An exposed protein surface that mixes charges, greasy side chains and strand edges poses an awkward chemical problem: a binder must cover the nonpolar patches while replacing the hydrogen bonds that polar groups made with water. This site belonged to an SH3b domain-containing protein from Sphingomonadaceae.

Target sequence: MTRWAVLLLMLAAPAAAQEAEDVQYWASISSGEALMRTGPGKTYPATWKYQRRDLPVRITQRYDNWRKITDPDGETGWMAVALLSERRTGMIRGDEAVPLYVTPDFEAPIRYRAEPGVVGKLDECNGTFCLMVMDDSRDGWVSQDVLWGVDPGETFE

Starting minibinder, 64 residues: QSFFNNVLNPDGTFRPLIPGTAIPLTAAEVKEEVAKADFDFSYDEDDTDEEVVEKWEEYLRRRQ

In silico complex, binder last:
Amino acid sequence: MTRWAVLLLMLAAPAAAQEAEDVQYWASISSGEALMRTGPGKTYPATWKYQRRDLPVRITQRYDNWRKITDPDGETGWMAVALLSERRTGMIRGDEAVPLYVTPDFEAPIRYRAEPGVVGKLDECNGTFCLMVMDDSRDGWVSQDVLWGVDPGETFE
Amino acid sequence: QSFFNNVLNPDGTFRPLIPGTAIPLTAAEVKEEVAKADFDFSYDEDDTDEEVVEKWEEYLRRRQ
């Protein structure tokens, strides 16, 4: 009798308790002006403004048309998915300019240098270097170790 | 796109045209937010811009 009632301790969490979904992927801001909010909806107050199209951000949760993002400085909050793109970009981190190489090799000729905060499109990553495209005619290979916008060892073409 | 807001210096070094990442809201932007949504937040008509922003930041801290 009471032992069967203990079996009813089904501790099954109601489905409603899991409204936001944990995810992990890279995205970029697709608008020249975007607000970060404290929660997933326009009824939540705005905390930060972004005026930088193509800024790479990490997506860590989704809820409806909202995404929880982490910016390059570690600030977190929610942004409307309409303001985001899965287009891959990277931002140079650190305290000094880094080389952009002609080929993906630390001993290759340096084509350009890029200061911290520079953003470019990531066309390809080979696990050590990414091809960073700066505009229609200029690109170079940069170490993945100095990029925000790509995982360590990540590969894609 | 060639629109990453970078500038190429004559020495071959790219630099960002737009510095930083996140920008705090201005008092005008706070007032616009309050006008668009029914937050439990208010400010005095005589508040300076700095006072409006400080009250907003305090309001945000309390809701975390």

All structures were modelled, and every verdict on binding was a prediction drawn from the computed interface, with nothing measured.

In the starting model, binder F4 and a pair of short strands, including F14, lay against the target around R113 to K121 and M134. A binder loop, residues 21 to 25, followed the target strand bearing W48 and K49, while two helices approached target R37 and P45. Each step mutated the running best, initially this design, and was compared with it.

The first step, F14M, was predicted to be deleterious. Binder F14 had rested against target Y112, A114, V118, M134 and R138. Methionine kept the backbone hydrogen bonds to target R113 and E115 but lost V118, and binder L8 and G12 lost their contacts with target Y112 and R113, respectively. A flexible chain probably supported this region less well than a broad, rigid ring.

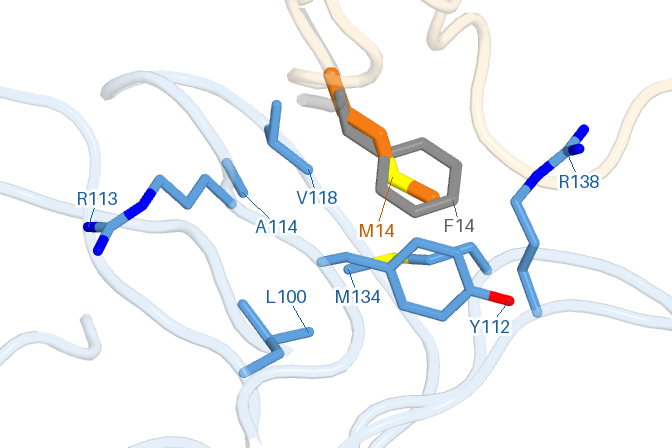
F14M near target Y112, V118 and M134, with the old side chain gray, the new one orange and target residues blue. Each close-up shows one of several predicted models, with close polar atoms joined by dashes; only those that persist from model to model count as bonds in the text.

Next came I23V, Y43F and L60R together, a combination predicted to be deleterious. Binder loop residue 23 kept target K49 but lost Q51, and residue 43 stayed off the target. On the second helix, arginine inherited leucine's contacts with target P45 and T47. A charge there may have been unwelcome, but this step could not separate the mutations.

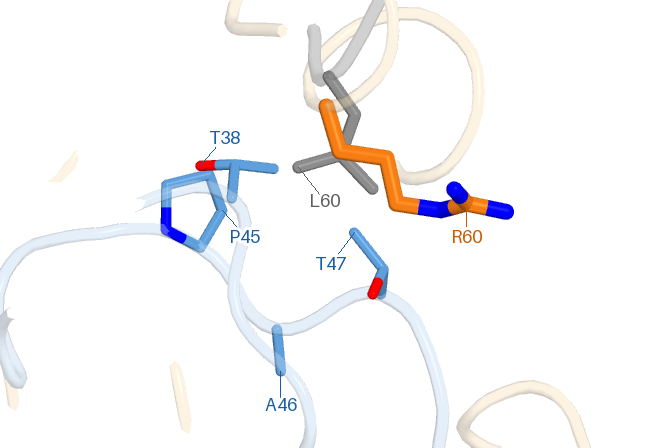
L60R beside target P45, A46 and T47.

L25F was predicted to be strongly deleterious. Leucine in the binder loop had nestled against target A46 and W48, and phenylalanine also reached L35, T47 and K49. However, binder E33 and W56 both lost their hold on target A46. The ring apparently made its extra contacts at its neighbours' expense.

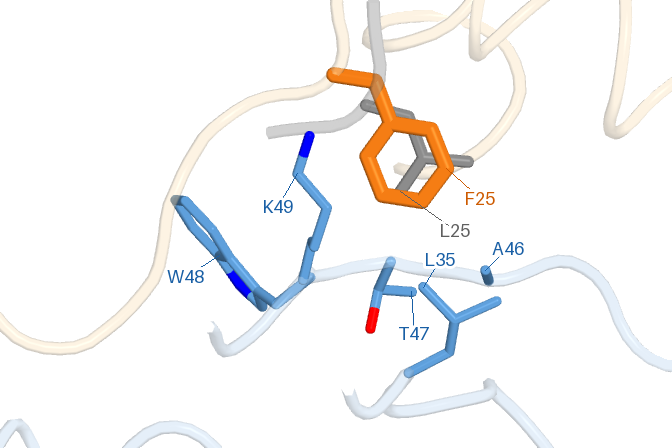
L25F among target L35, A46, W48 and K49.

L25Y, at the same position, was also predicted to be strongly deleterious. The model could not place this binder reliably, so no new contacts could be read. Both aromatic results suggested that the space beside target A46 and W48 was ill suited to a ring.

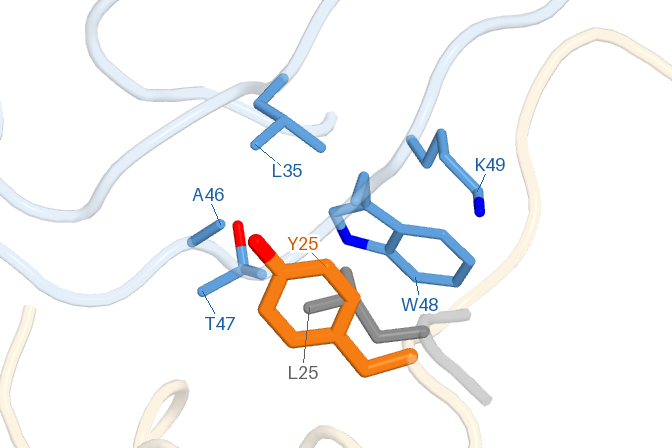
L25Y with target A46, T47 and W48.

For R15L, in the binder's second strand, the prediction was strongly deleterious. Arginine had lain against target E115, and the variant had no dependable bound arrangement. Losing a positive charge near that glutamate might have mattered, although the original contact was not a salt bridge.

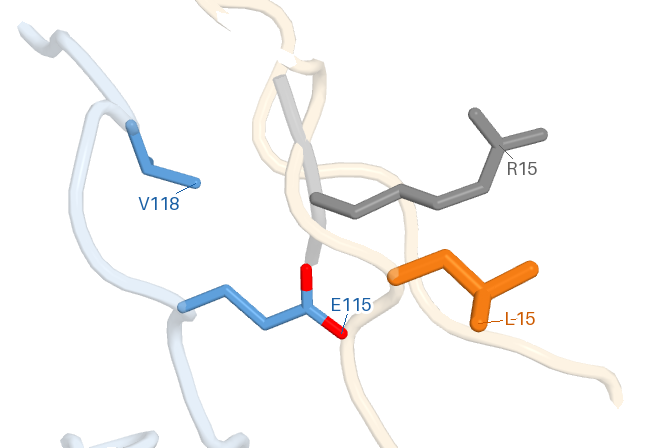
R15L, with the variant laid onto the earlier design's pose, near target E115 and V118.

The following step combined T13R, I23N and A37S and was predicted to be strongly deleterious. Binder residue 13 still met target R113 and E115, and residue 37 remained peripheral. Asparagine at 23 kept the backbone hydrogen bond to target K49 but no longer lay snugly against K49 or Q51. That loss, or an arginine beside target R113, could have contributed.

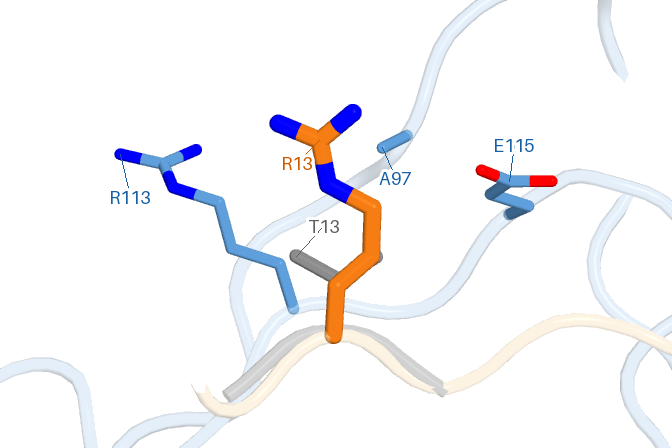
T13R beside target R113 and E115.

I23V on its own was predicted to be beneficial and became the running best. Valine gave up target Q51 while retaining both packing and backbone pairing with K49. Nearby, binder T21 exchanged target L55 for Y50 and D71. The smaller side chain, still branched and nonpolar, perhaps let the loop settle better. This also pointed to Y43F, L60R or their combination with valine as the source of the second step's loss.

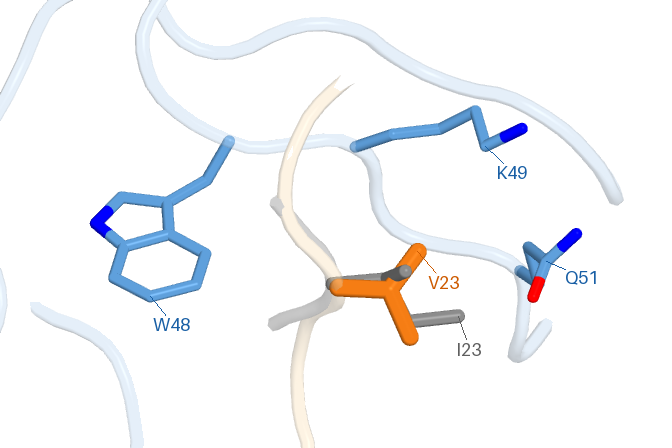
I23V alongside target W48, K49 and Q51.

N5G was predicted to be strongly deleterious. The contacts did not explain it: this binder loop asparagine had no persistent target partner, glycine only grazed target R52, and its neighbours actually gained contacts. Glycine's backbone freedom may have made the bound shape costlier to adopt.

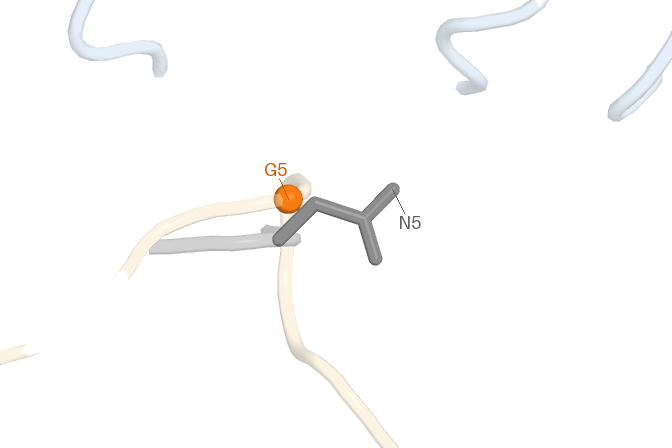
N5G, with no target residue close enough to be drawn.

Together, F4W, R15W and L60Q were predicted to be strongly deleterious. Binder F4 had been surrounded by target D54, R87, V119, G120, K121 and M134, while R15 had met target E115 and L60 had met P45 and T47. With all three replaced, the binder's placement became uncertain, and no single mutation could be blamed.

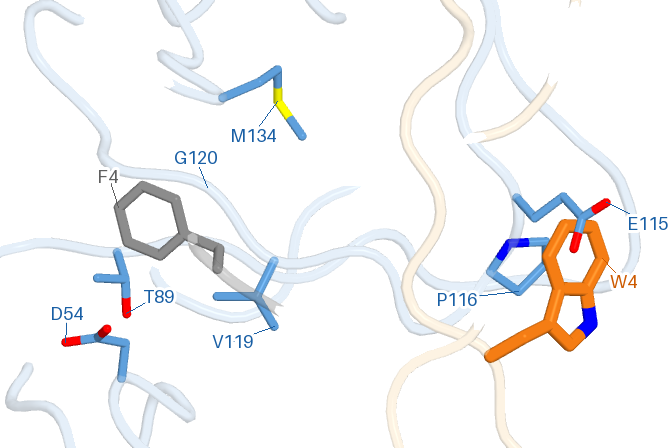
F4W, with the variant laid onto the earlier design's pose, near target D54, V119, G120 and M134.

T21N was predicted to be neutral, leaving the running best unchanged. Asparagine preserved this loop residue's hydrogen bond to target D73 and its contact with P72, while trading Y50 and D71 for L55. Either small polar side chain seemed adequate here.

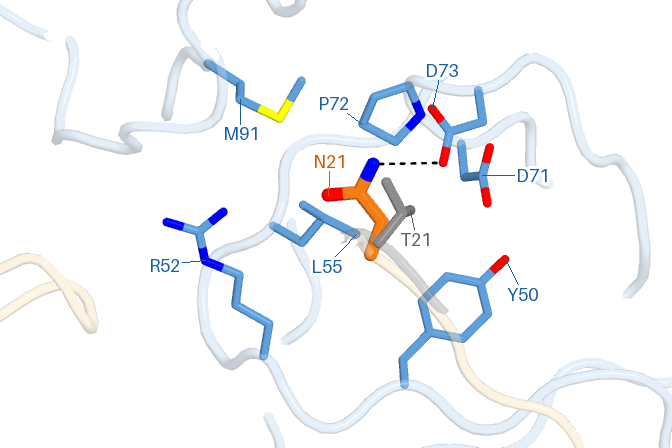
T21N among target Y50, L55, P72 and D73.

The step joining P16D, A37V and Q64T was predicted to be strongly deleterious. Binder P16 had touched target G117; aspartate instead formed a salt bridge with R52, met V118 and hydrogen-bonded to the V119 backbone. Binder V37 leaned on target T43, and T64 had no lasting partner. Yet the binder moved, and its F4 lost target D54 and V119. Attractive new bonds evidently did not offset the combined disruption.

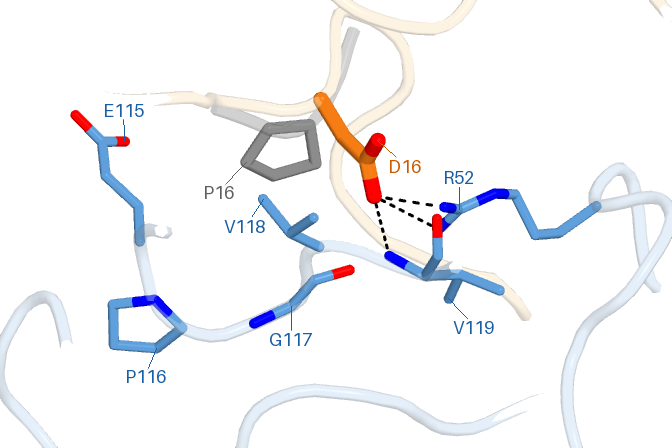
P16D near target R52, G117, V118 and V119.

A neutral outcome was predicted for N6V, which was not kept. In the binder's first strand, a hydrogen bond to the target V119 backbone gave way to nonpolar contact with V118. Binder F4 and F14 also reached target V133 and L100, respectively, so added packing plausibly balanced the lost bond.

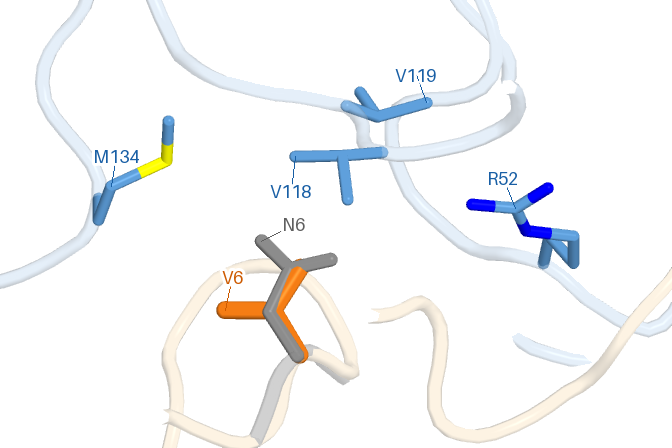
N6V beside target V118 and V119.

V23I, L25P and A37S, made together, were predicted to be strongly deleterious. Restored isoleucine kept the contacts with target K49, and serine merely brushed target T43. Proline at 25 exchanged target W48 for T47, while binder E33 lost target A46. Proline was a reasonable suspect, but this step also undid a favorable mutation.

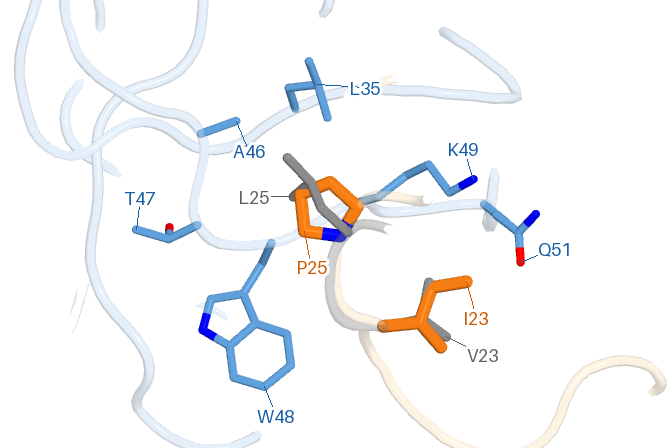
L25P and V23I along target A46, W48 and K49.

E33P, in the binder's first helix, was predicted to be strongly deleterious. Glutamate's salt bridge with target R37 and contact with A46 both vanished. The binder repositioned, separating its L25 from target W48 and its E29 from target K49. Because proline removes the charge and also disrupts helical hydrogen bonding, either effect could have been responsible.

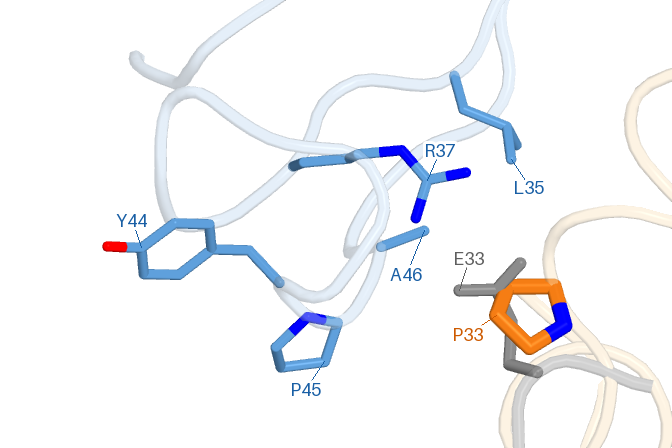
E33P near target R37 and A46.

F3L was predicted to be neutral and was set aside. Near the binder's amino terminus, phenylalanine had touched target D135, whereas leucine only skimmed D54. Although binder F4 also lost target M134, a ring at position 3 appeared dispensable.

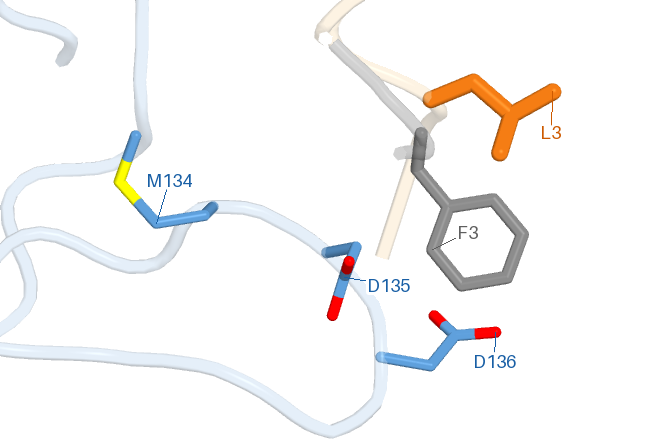
F3L near target M134, D135 and D136.

The prediction for L25M was deleterious, though less severely than for the aromatic replacements. Methionine kept target A46 but lost W48, and binder T21 rearranged its contacts. Being nonpolar was apparently insufficient at 25, where leucine's compact, branched shape seemed to matter.

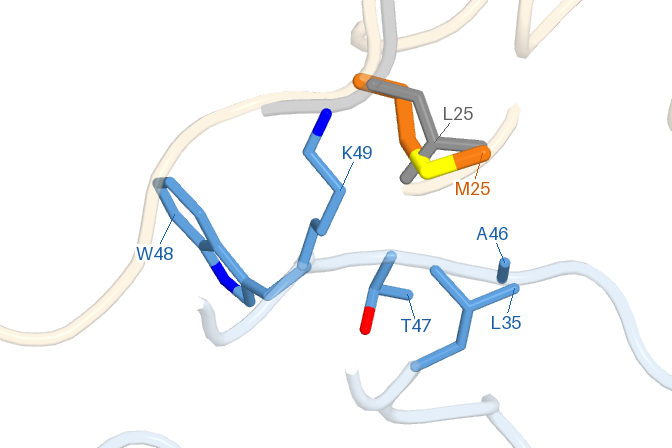
L25M beside target A46 and W48.

G20H, T21N and A22K were jointly predicted to be beneficial and were carried forward. Binder residue 20, formerly just grazing target R52, made a hydrogen bond to Q51 involving backbone. N21 left the target D71 to D73 stretch, paired with the Q51 backbone, hydrogen-bonded to R52 and touched L55. K22 retained alanine's contacts with target W48 and Y50, reached E75 and formed salt bridges with D71 and D73. Binder F4 and N6 also gained hydrogen bonds to target R52.

Lysine suited this spot chemically, offering a hydrocarbon stem to the aromatic residues and a positive tip to the acids. Still, the gain belonged to the group, since T21N alone had been neutral and the other two were never isolated.

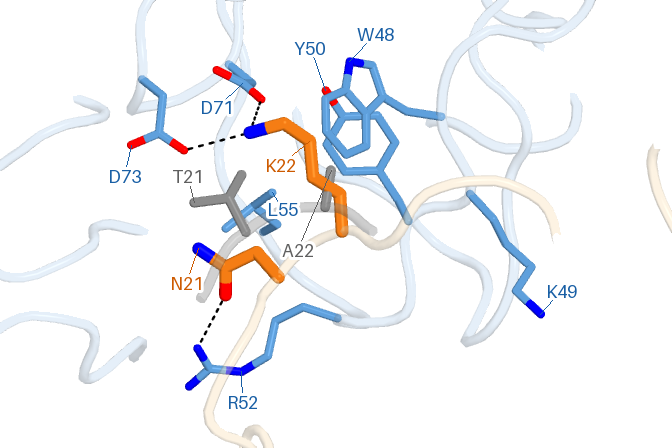
T21N and A22K among target W48, Y50, R52, D71 and D73.

E29Y was predicted to be strongly deleterious. This glutamate on the binder's first helix had packed against target K49 and formed a salt bridge with it. Tyrosine met target L35 instead, and binder E33 lost target A46. A nonpolar contact was apparently poor compensation for the charge pair.

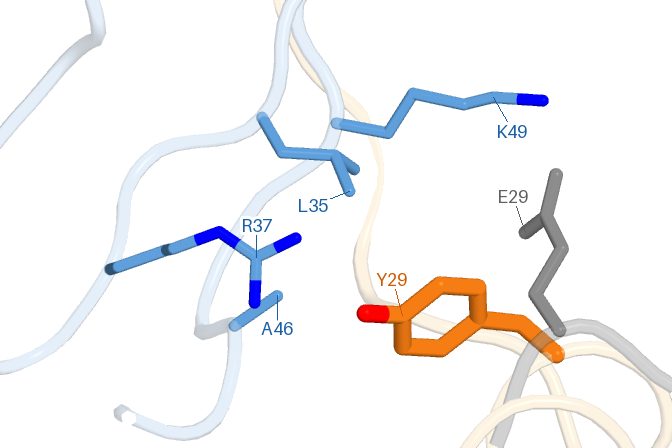
E29Y near target L35 and K49.

The best design overall therefore carried G20H, T21N, A22K and I23V, all in one loop. Its interface was modelled with confidence, and it was predicted to bind far better than the starting design.

Final sequence: QSFFNNVLNPDGTFRPLIPHNKVPLTAAEVKEEVAKADFDFSYDEDDTDEEVVEKWEEYLRRRQ

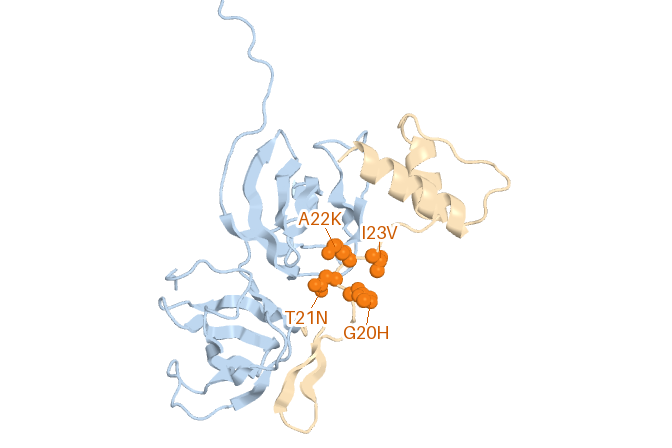
The whole final complex, with the target pale blue, the binder pale orange and side chains differing from the start as orange spheres.

For this target, the predictions favored a binder that paired its backbone with target K49, Q51, R113 and E115 and supported those pairings with well-fitted side chains. They preferred phenylalanine at binder position 14, against target Y112 and V118, leucine at 25, against A46 and W48, and valine at 23, against K49. Binder F4 and the cluster of F39, W56, Y59 and L60 around target P45 supplied further packing, though none was tested alone.

The predictions also favored complementary charges: glutamates at binder 29 and 33 facing target K49 and R37, arginine at 15 near target E115, and, together with H20 and N21, lysine at 22 facing target D71 and D73. Binder positions 3, 6 and 21 tolerated the single replacements tried. The changes to avoid were rings or methionine at 25, glycine at 5, proline in the helix at 33, and new contacts that came at the cost of established ones.